# Fitting an antibody Fv to a Ner DNA-binding domain

This site asks a binder to handle charge and grease together. Its helices and loops set arginines and a lysine beside a tryptophan, leucines and small polar residues, so an antibody must cover the nonpolar surface without stranding the charged groups around it. The target is a Ner winged helix-turn-helix DNA-binding domain-containing protein from Gammaproteobacteria.

Target sequence: MMQQDWQSADIIAALKKRGTLLTAVSRNAGLASSTLTNALNRRWPKGERLIAEALGIAPEQIWPSRYR

Starting Fv: VH: QVQLVQSGAEVKKPGASVKVSCKASGYTFTSYAIHWVRQAPGQGLEWMGTIRPNNGKANYAQKFQGRVSMTRDTSTSTVYMELSSLRYEDTAVYYCARLLGDDYDYFGRETTRVRDYWGQGTLVTVSS VL: QSVLTQPASVSGSPGQSITISCTGTSSDFDESDPVSWYQQHPGKAPKLMIYEVSKRASGVSSRFSGSKSGNTASLTISGLQAEDEADYYCFSFLDGFTHVFGGGTKLTVL

Folding the sequences together gives this model.
Amino acid sequence: MMQQDWQSADIIAALKKRGTLLTAVSRNAGLASSTLTNALNRRWPKGERLIAEALGIAPEQIWPSRYR
Amino acid sequence: QVQLVQSGAEVKKPGASVKVSCKASGYTFTSYAIHWVRQAPGQGLEWMGTIRPNNGKANYAQKFQGRVSMTRDTSTSTVYMELSSLRYEDTAVYYCARLLGDDYDYFGRETTRVRDYWGQGTLVTVSS
Amino acid sequence: QSVLTQPASVSGSPGQSITISCTGTSSDFDESDPVSWYQQHPGKAPKLMIYEVSKRASGVSSRFSGSKSGNTASLTISGLQAEDEADYYCFSFLDGFTHVFGGGTKLTVL
């Protein structure tokens, strides 16, 4: 394995550097404010894609272990 | 108090277009997606699409792709839904809604509880 | 038809429990995907009852509960009352900022 999964804290920090928050990404997708936290805690491909889009990278770059 | 107030009923001929407005108040307009949902007489709820007020991007149900346009005006806190090439089966009540969102307490403060807010609905009748 | 399949109708007697199902495919509605449930009385706008599978919306009675196993979500209403007679819709996130309602279930309280 060339890379490990990002830690949740690093995902949150990366979103903040891009001028947004996980709760904002969630609300603007039409989900409840806390719903995208579920993607940090467990495999949820649709939620992972929303976060990845907000970061401008592929979801397998964030969670390599979930996409093997 | 979150409110979504829609424009009035419309009667249109087949082949025309209709544009329904939805003015939001009582919350930060750019913080929540607005959904459009329609319901034909005696039928179920049909999701049409969303508009993201923060960037103006919209996403549509495949059935409406090519016939629907959703836009917003942040200066008036208003979203619009335009449906073109109208057919008789487009006769329906059209709702704008915040389908999921944070609730407000007695003092008007956001809470972690969740609820929905719906416009009053706009009847669009397609008739010769 | 909707990608989320619900029975057209269910019925129950006052005081009993009923369950309304909502089933999709593994590609559109797998075990990780959330579901919400909306209640609609005739002539009124819908009202959110359950979100994220099992969480009750603000002000919703504990008689309403939700669950999901695999590709099937369930709304359970215990202690049926006359005012529970309504249409019920499941609702889920599909991908790419899109969503879908189930076809709806008419609940009759006999």
């Amino acid at each position: 394995m060339m890379q490990q999964d990002w830690q949740s804290a690093d995902i949150i920090a990366a979103l903040k550097k891009r001028g947004t928050l996980l709760t904002a990404v969630s609300r603007n997708a039409g989900l409840a404010s806390s719903t995208l936290t579920n993607a940090l805690n467990r495999r949820w491909p649709k939620g992972e894609r929303l976060i990845a889009e907000a970061l401008g990278i592929a979801p397998e770059q964030i969670w390599p272990s979930r996409y093997r | 108090q979150v409110q979504l107030v829609q424009s009035g009923a419309e009667v249109k001929k087949p082949g025309a277009s209709v544009k329904v407005s939805c003015k939001a108040s009582g919350y930060t307009f750019t913080s929540y997606a607005i959904h459009w949902v329609r319901q034909a007489p005696g039928q179920g709820l049909e999701w049409m699409g969303t508009i993201r007020p923060n960037n103006g991007k919209a996403n549509y149900a495949q059935k409406f792709q090519g016939r629907v346009s959703m836009t917003r005006d942040t200066s008036t806190s208003t979203v619009y839904m335009e449906l073109s090439s109208l057919r008789y089966e487009d006769t329906a009540v059209y709702y704008c809604a915040r389908l999921l969102g944070d609730d407000y307490d007695y003092f008007g403060r956001e809470t972690t509880r969740v609820r929905d807010y719906w416009g009053q609905g706009t009847l669009v009748t397609v008739s010769s | 038809q909707s990608v989320l399949t619900q029975p057209a109708s269910v019925s129950g007697s006052p005081g009993q429990s009923i369950t309304i199902s909502c089933t999709g495919t593994s590609s559109d509605f797998d075990e990780s995907d959330p579901v919400s449930w909306y209640q609609q009385h005739p002539g009124k706008a819908p009202k959110l009852m359950i979100y994220e599978v099992s969480k009750r919306a603000s002000g919703v009675s504990s008689r309403f509960s939700g669950s999901k196993s695999g590709n099937t979500a369930s709304l359970t209403i215990s202690g049926l009352q006359a005012e529970d007679e309504a249409d019920y819709y499941c609702f889920s996130f599909l991908d790419g900022f899109t969503h879908v309602f189930g076809g709806g279930t008419k609940l009759t309280v006999l």

Every structure and outcome here is a computational prediction, untested by experiment. Numbering runs sequentially along each chain, without an antibody scheme. Each round is compared with the baseline, the best design up to that point.

## Round 1: heavy-chain V114N

Heavy-chain Val114, in CDR-H3, only grazes target Ala32. Swapping it for asparagine is predicted to destabilize the complex. Asn114 finds no lasting partner, although heavy-chain Tyr104 now rests against target Ser34. An amide is probably a poorer neighbour for the alanine methyl, but so faint a contact is thin evidence.

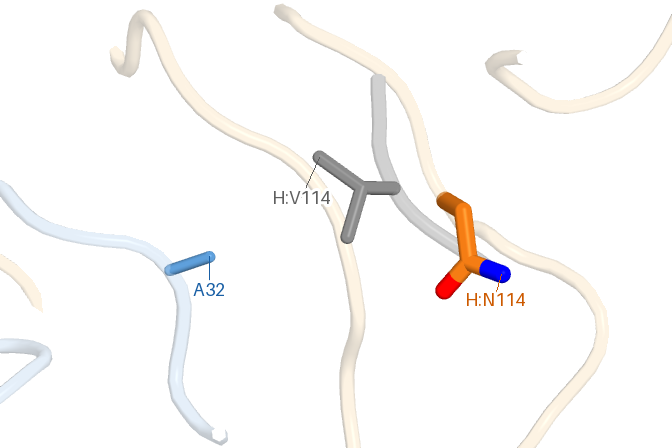
Heavy-chain V114N near target Ala32, with the old side chain gray, the new one orange and target residues blue. Each close-up shows one of several predicted models, with close polar atoms joined by dashes; a bond that most other predictions lack is treated as absent in the text.

## Round 2: light-chain S32G

In CDR-L1, light-chain Ser32 lies against target Trp44. With glycine there, the predicted complex is less stable. Gly32 makes a backbone hydrogen bond to target Arg42 but loses the tryptophan contact. The new bond apparently cannot repay the lost packing and the extra flexibility of glycine.

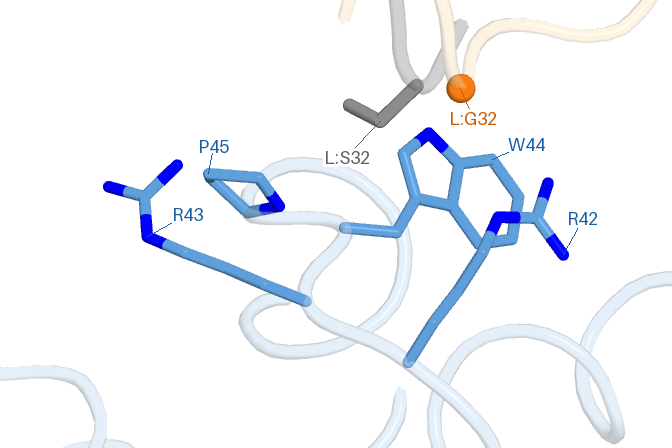
Light-chain S32G with target Arg42, Arg43, Trp44 and Pro45.

## Round 3: light-chain Y51D

Light-chain Tyr51 is a framework residue that covers target Ala32. Aspartate in its place is predicted to destabilize the complex. Asp51 hardly reaches the alanine, and neighbouring light-chain Glu52 loses its hydrogen bond to target Asn38. Heavy-chain His35 gains contact with target Gly30, and light-chain Ser32 bonds to Arg42, but a short carboxylate seems a poor substitute for a ring over a methyl group.

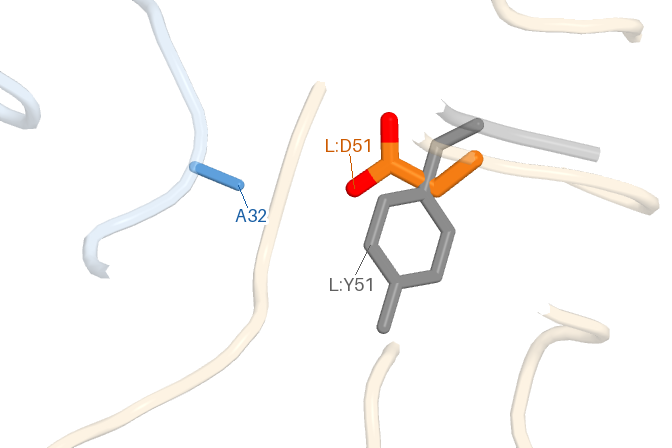
Light-chain Y51D beside target Ala32.

## Round 4: light-chain F29K

Light-chain Phe29, in CDR-L1, makes only glancing contact with target Lys46. The lysine swap is predicted to destabilize the complex severely. Lys29 has no steady target contact, and light-chain Asp28 loses its backbone hydrogen bond to Lys46. The phenyl ring may support the loop's shape, and a positive charge may be unwelcome near this basic patch.

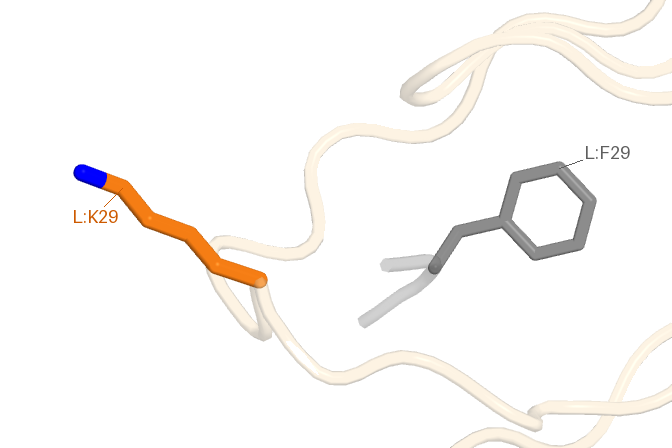
Light-chain F29K, with the old binder laid onto the new pose and no target residue close enough to draw.

## Round 5: light-chain Y51T

Light-chain Tyr51, the ring over target Ala32, now becomes threonine. Predicted stability falls. Thr51 makes no sustained contact with the target, while heavy-chain Tyr104 picks up target Ser34. Since both a charged and a neutral replacement lose ground, the likely common cause is the loss of tyrosine's reach and flat surface.

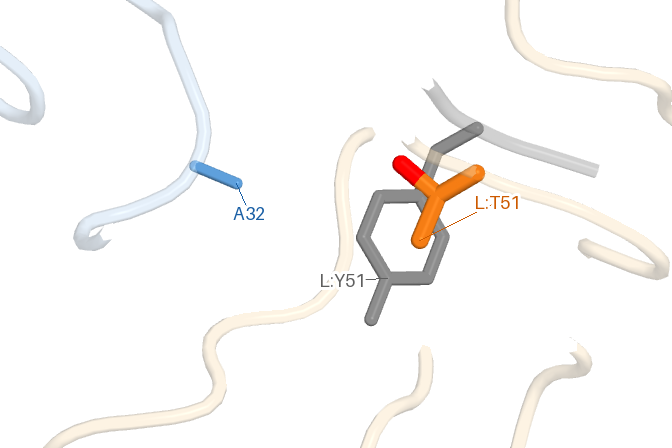
Light-chain Y51T beside target Ala32.

## Round 6: heavy-chain R52F

Heavy-chain Arg52, in CDR-H2, leans on target Asn28. Replacing it with phenylalanine brings a large predicted destabilization. Phe52 still leans on Asn28, so the contacts do not explain the drop. Arginine's charge may matter, given the nearby target Glu53.

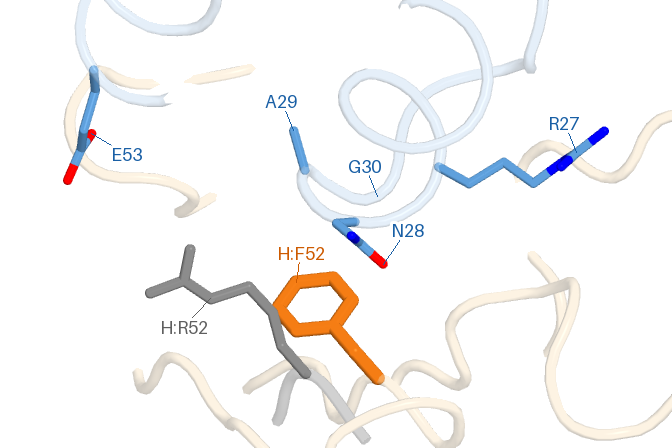
Heavy-chain R52F with target Arg27, Asn28, Ala29, Gly30 and Glu53.

## Round 7: light-chain D28N/F93L

Light-chain Asp28 in CDR-L1 and Phe93 in CDR-L3 both hydrogen-bond to target Lys46 through their backbones, and the Phe93 ring contacts target Leu31, Lys46 and Leu50. The paired swaps are predicted to stabilize the complex, and this becomes the baseline.

Both backbone bonds survive, and Leu93 keeps Leu31 and Lys46 while releasing Leu50. Heavy-chain Arg52 leaves target Asn28, light-chain Asp95 loses its salt bridge to target Arg49, and light-chain Phe97 leaves target Ala29. These losses do not account for a gain, and neither swap can be credited alone.

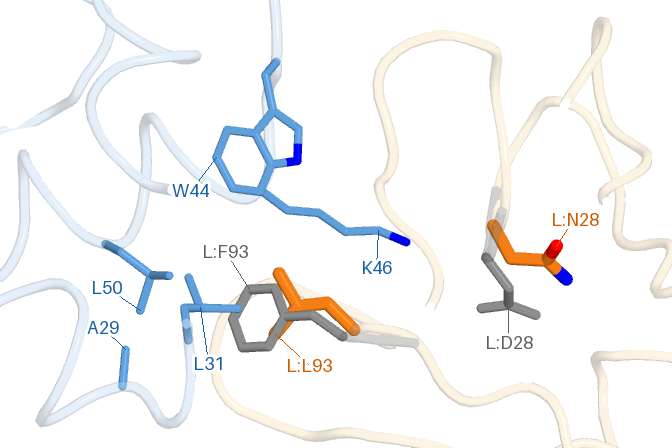
Light-chain D28N/F93L with target Ala29, Leu31, Trp44, Lys46 and Leu50.

## Round 8: heavy-chain S31T

In the new baseline, heavy-chain Ser31 of CDR-H1 just brushes target Arg27 and Asn28. Threonine leaves predicted stability about the same, and the serine stays. Thr31 sits against Arg27 and makes a backbone hydrogen bond to Asn28, which heavy-chain Arg52 also touches again. These contacts may be too exposed to add much.

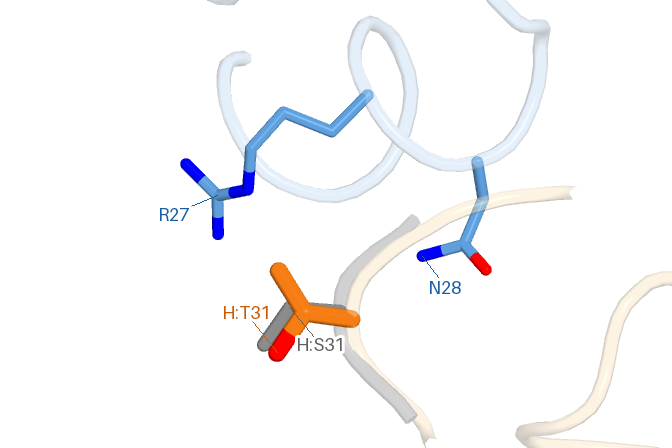
Heavy-chain S31T with target Arg27 and Asn28.

## Round 9: heavy-chain V114T/light-chain E52V

Heavy-chain Val114 skims target Ala32, while light-chain Glu52, in CDR-L2, both contacts and hydrogen-bonds to target Thr35. Changing the two together is predicted to destabilize the complex.

Thr114 has no steady partner, and Val52 touches Thr35 but cannot hydrogen-bond through its side chain. In the heavy chain, Arg52 regains target Asn28, Gly101 bonds backbone to backbone with target Ser33, and Asp102 pairs with target Arg27. The lost Thr35 bond is a plausible cost, but so is a polar residue at heavy-chain 114, as in round 1.

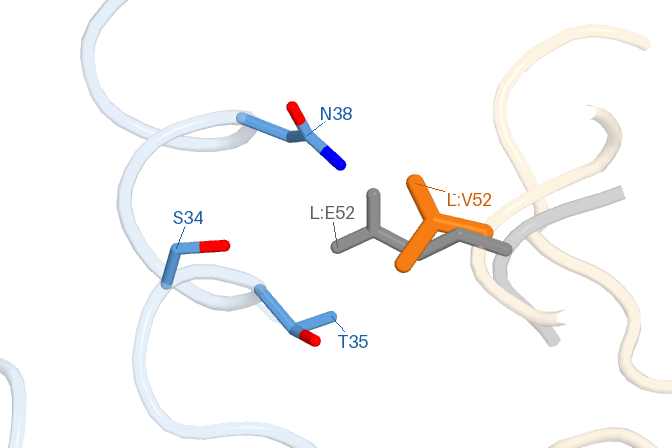
Light-chain E52V with target Ser34, Thr35 and Asn38.

## Round 10: heavy-chain D102S/light-chain F29K

Heavy-chain Asp102, in CDR-H3, hydrogen-bonds to target Ser33, and light-chain Phe29 lies at the fringe of target Lys46. This combination is predicted to destabilize the complex sharply.

Ser102 loses hold of the target, and Lys29 only grazes Lys46. Light-chain Asp30 trades its salt bridge to target Arg43 for contact with Pro45, and light-chain Leu93 loses its bond to Lys46. Heavy-chain Ser31 and Arg52 gain contacts with target Arg27 and Asn28, respectively. F29K was very costly alone, so the share due to D102S is unknown.

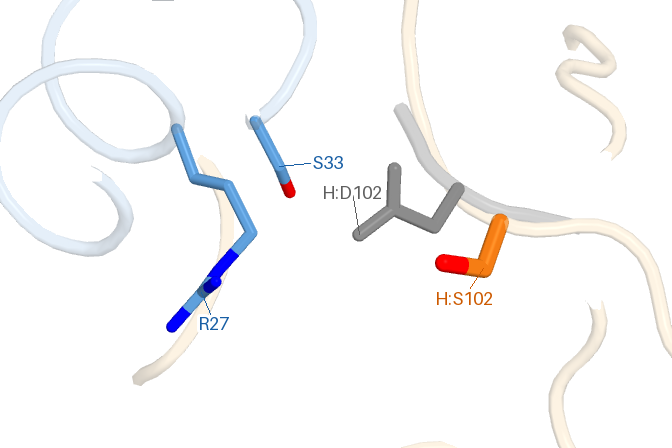
Heavy-chain D102S with target Arg27 and Ser33.

## Round 11: light-chain N28Q

Light-chain Asn28 holds target Lys46 by a backbone hydrogen bond. Lengthening it to glutamine makes no real difference to predicted stability, so the baseline stands. Gln28 keeps the bond, and heavy-chain Ser31 gains one to target Arg27. Aspartate, asparagine and glutamine all support the Lys46 interaction, as expected of a main-chain bond.

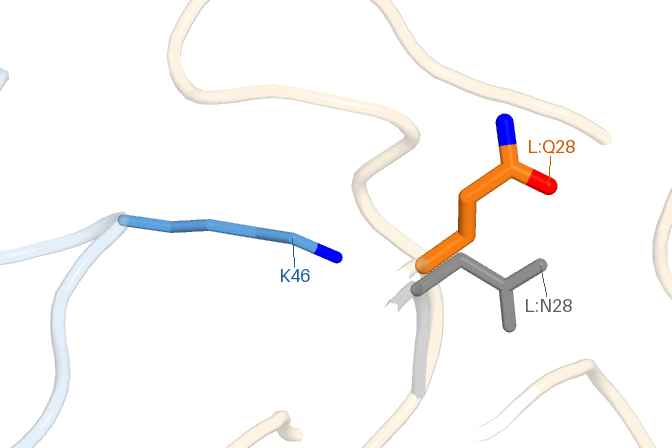
Light-chain N28Q beside target Lys46.

## Round 12: light-chain P34L

Light-chain Pro34, in CDR-L1, rests against target Trp44. Leucine here is predicted to stabilize the complex and is carried forward. Leu34 keeps the tryptophan contact, and light-chain Ser32 gains a backbone hydrogen bond to target Arg42. Leucine may fit the indole better, or removing proline's constraint may let the loop settle closer.

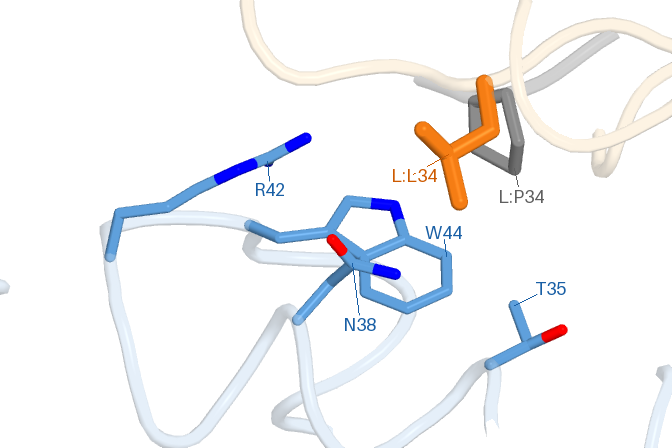
Light-chain P34L with target Thr35, Asn38, Arg42 and Trp44.

## Round 13: light-chain L94G

The backbone of light-chain Leu94, in CDR-L3, hydrogen-bonds to target Lys46. Predicted stability is essentially unchanged with glycine, and the swap is not kept. Gly94 barely meets Lys46, light-chain Leu93 leaves target Leu31, and light-chain Asp95 loses a backbone bond to target Arg49. The contacts do not reveal why these losses cost so little.

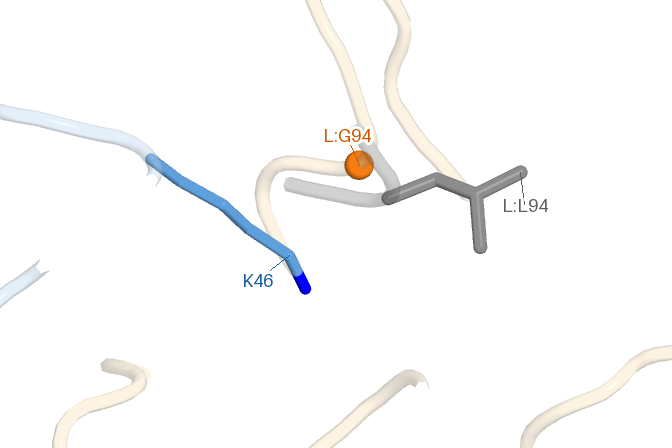
Light-chain L94G beside target Lys46.

## Round 14: light-chain D30S/D33W

In CDR-L1, light-chain Asp30 forms a salt bridge with target Arg43, while Asp33 lies along target Lys46 and pairs with its charge. The double swap is predicted to destabilize the complex greatly. No reliable binding pose emerges, so new contacts cannot be assigned. Removing both carboxylates from a basic patch is the likely cause, though tryptophan's bulk could contribute, and the swaps are not tested separately.

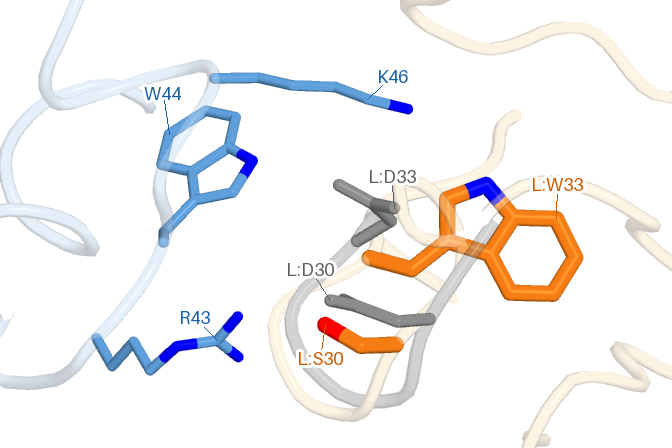
Light-chain D30S/D33W laid onto the earlier design's pose, with target Arg43, Trp44 and Lys46.

## Round 15: heavy-chain Y104E

Heavy-chain Tyr104, in CDR-H3, has no steady target contact in the baseline. Glutamate is predicted to stabilize the complex, giving a new baseline.

Glu104 has no steady contact either. Heavy-chain Asp102, however, gains contact with target Ala32 and a bond to the Ser33 backbone, and heavy-chain Arg52 returns to target Asn28. Heavy-chain Ala33, heavy-chain Val114 and light-chain Leu93 let go of target Asn28, Ala32 and Leu31, respectively. The benefit looks indirect, perhaps from a resettled loop or long-range attraction to the basic target.

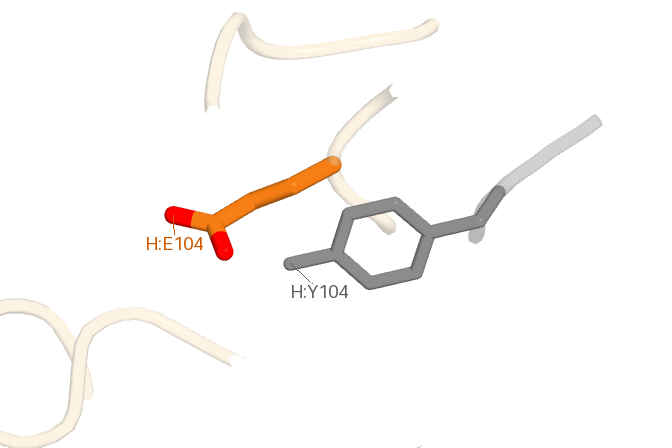
Heavy-chain Y104E, with the old binder laid onto the new pose and no target residue close enough to draw.

## The resulting design

The best design combines light-chain D28N/P34L/F93L with heavy-chain Y104E. Its complex is predicted to be far more stable than the starting one, and its interface is modelled with confidence.

Final Fv: VH: QVQLVQSGAEVKKPGASVKVSCKASGYTFTSYAIHWVRQAPGQGLEWMGTIRPNNGKANYAQKFQGRVSMTRDTSTSTVYMELSSLRYEDTAVYYCARLLGDDEDYFGRETTRVRDYWGQGTLVTVSS VL: QSVLTQPASVSGSPGQSITISCTGTSSNFDESDLVSWYQQHPGKAPKLMIYEVSKRASGVSSRFSGSKSGNTASLTISGLQAEDEADYYCFSLLDGFTHVFGGGTKLTVL

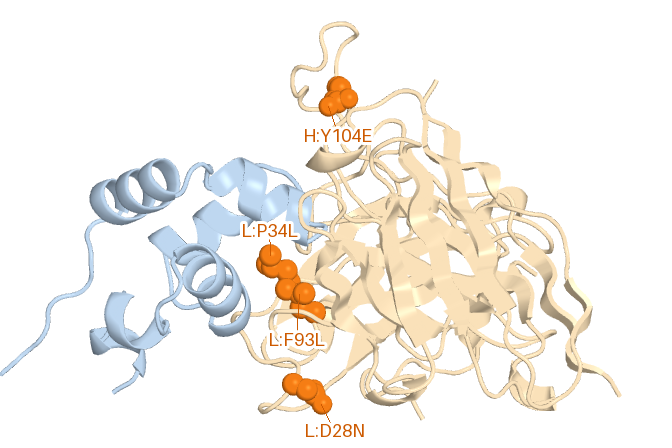
The whole final complex, with the target pale blue, the binder pale orange and side chains that differ from the start as orange spheres.

## What this target wants

The predictions favor carboxylates facing the target's basic residues. Light-chain Asp30 and Glu31 pair with Arg43, light-chain Asp33 with Lys46, and heavy-chain Glu110 with Arg27. Heavy-chain Arg52 supplies the opposite charge for target Glu53. Target Lys46 also takes backbone bonds from light-chain 28 and 93, with either amide side chain tolerated at 28.

Between the charges, the favored design covers nonpolar surface. Light-chain Ser32 and Leu34 meet target Trp44, light-chain Tyr51 covers Ala32, heavy-chain Leu100 spans Leu31 and Ala32, and light-chain Phe97 lies across Arg49, Leu50 and Glu53. Heavy-chain Asp102 hydrogen-bonds to target Ser33, and light-chain Glu52 to Thr35 and Asn38, though neither is tested alone.

The predictions argue against stripping the CDR-L1 acids, shrinking light-chain Tyr51, or placing lysine at light-chain 29, glycine at light-chain 32 or phenylalanine at heavy-chain 52. They also favor valine over a small polar residue at heavy-chain 114, and glutamate over tyrosine at heavy-chain 104, so positions with little or no direct contact deserve attention too.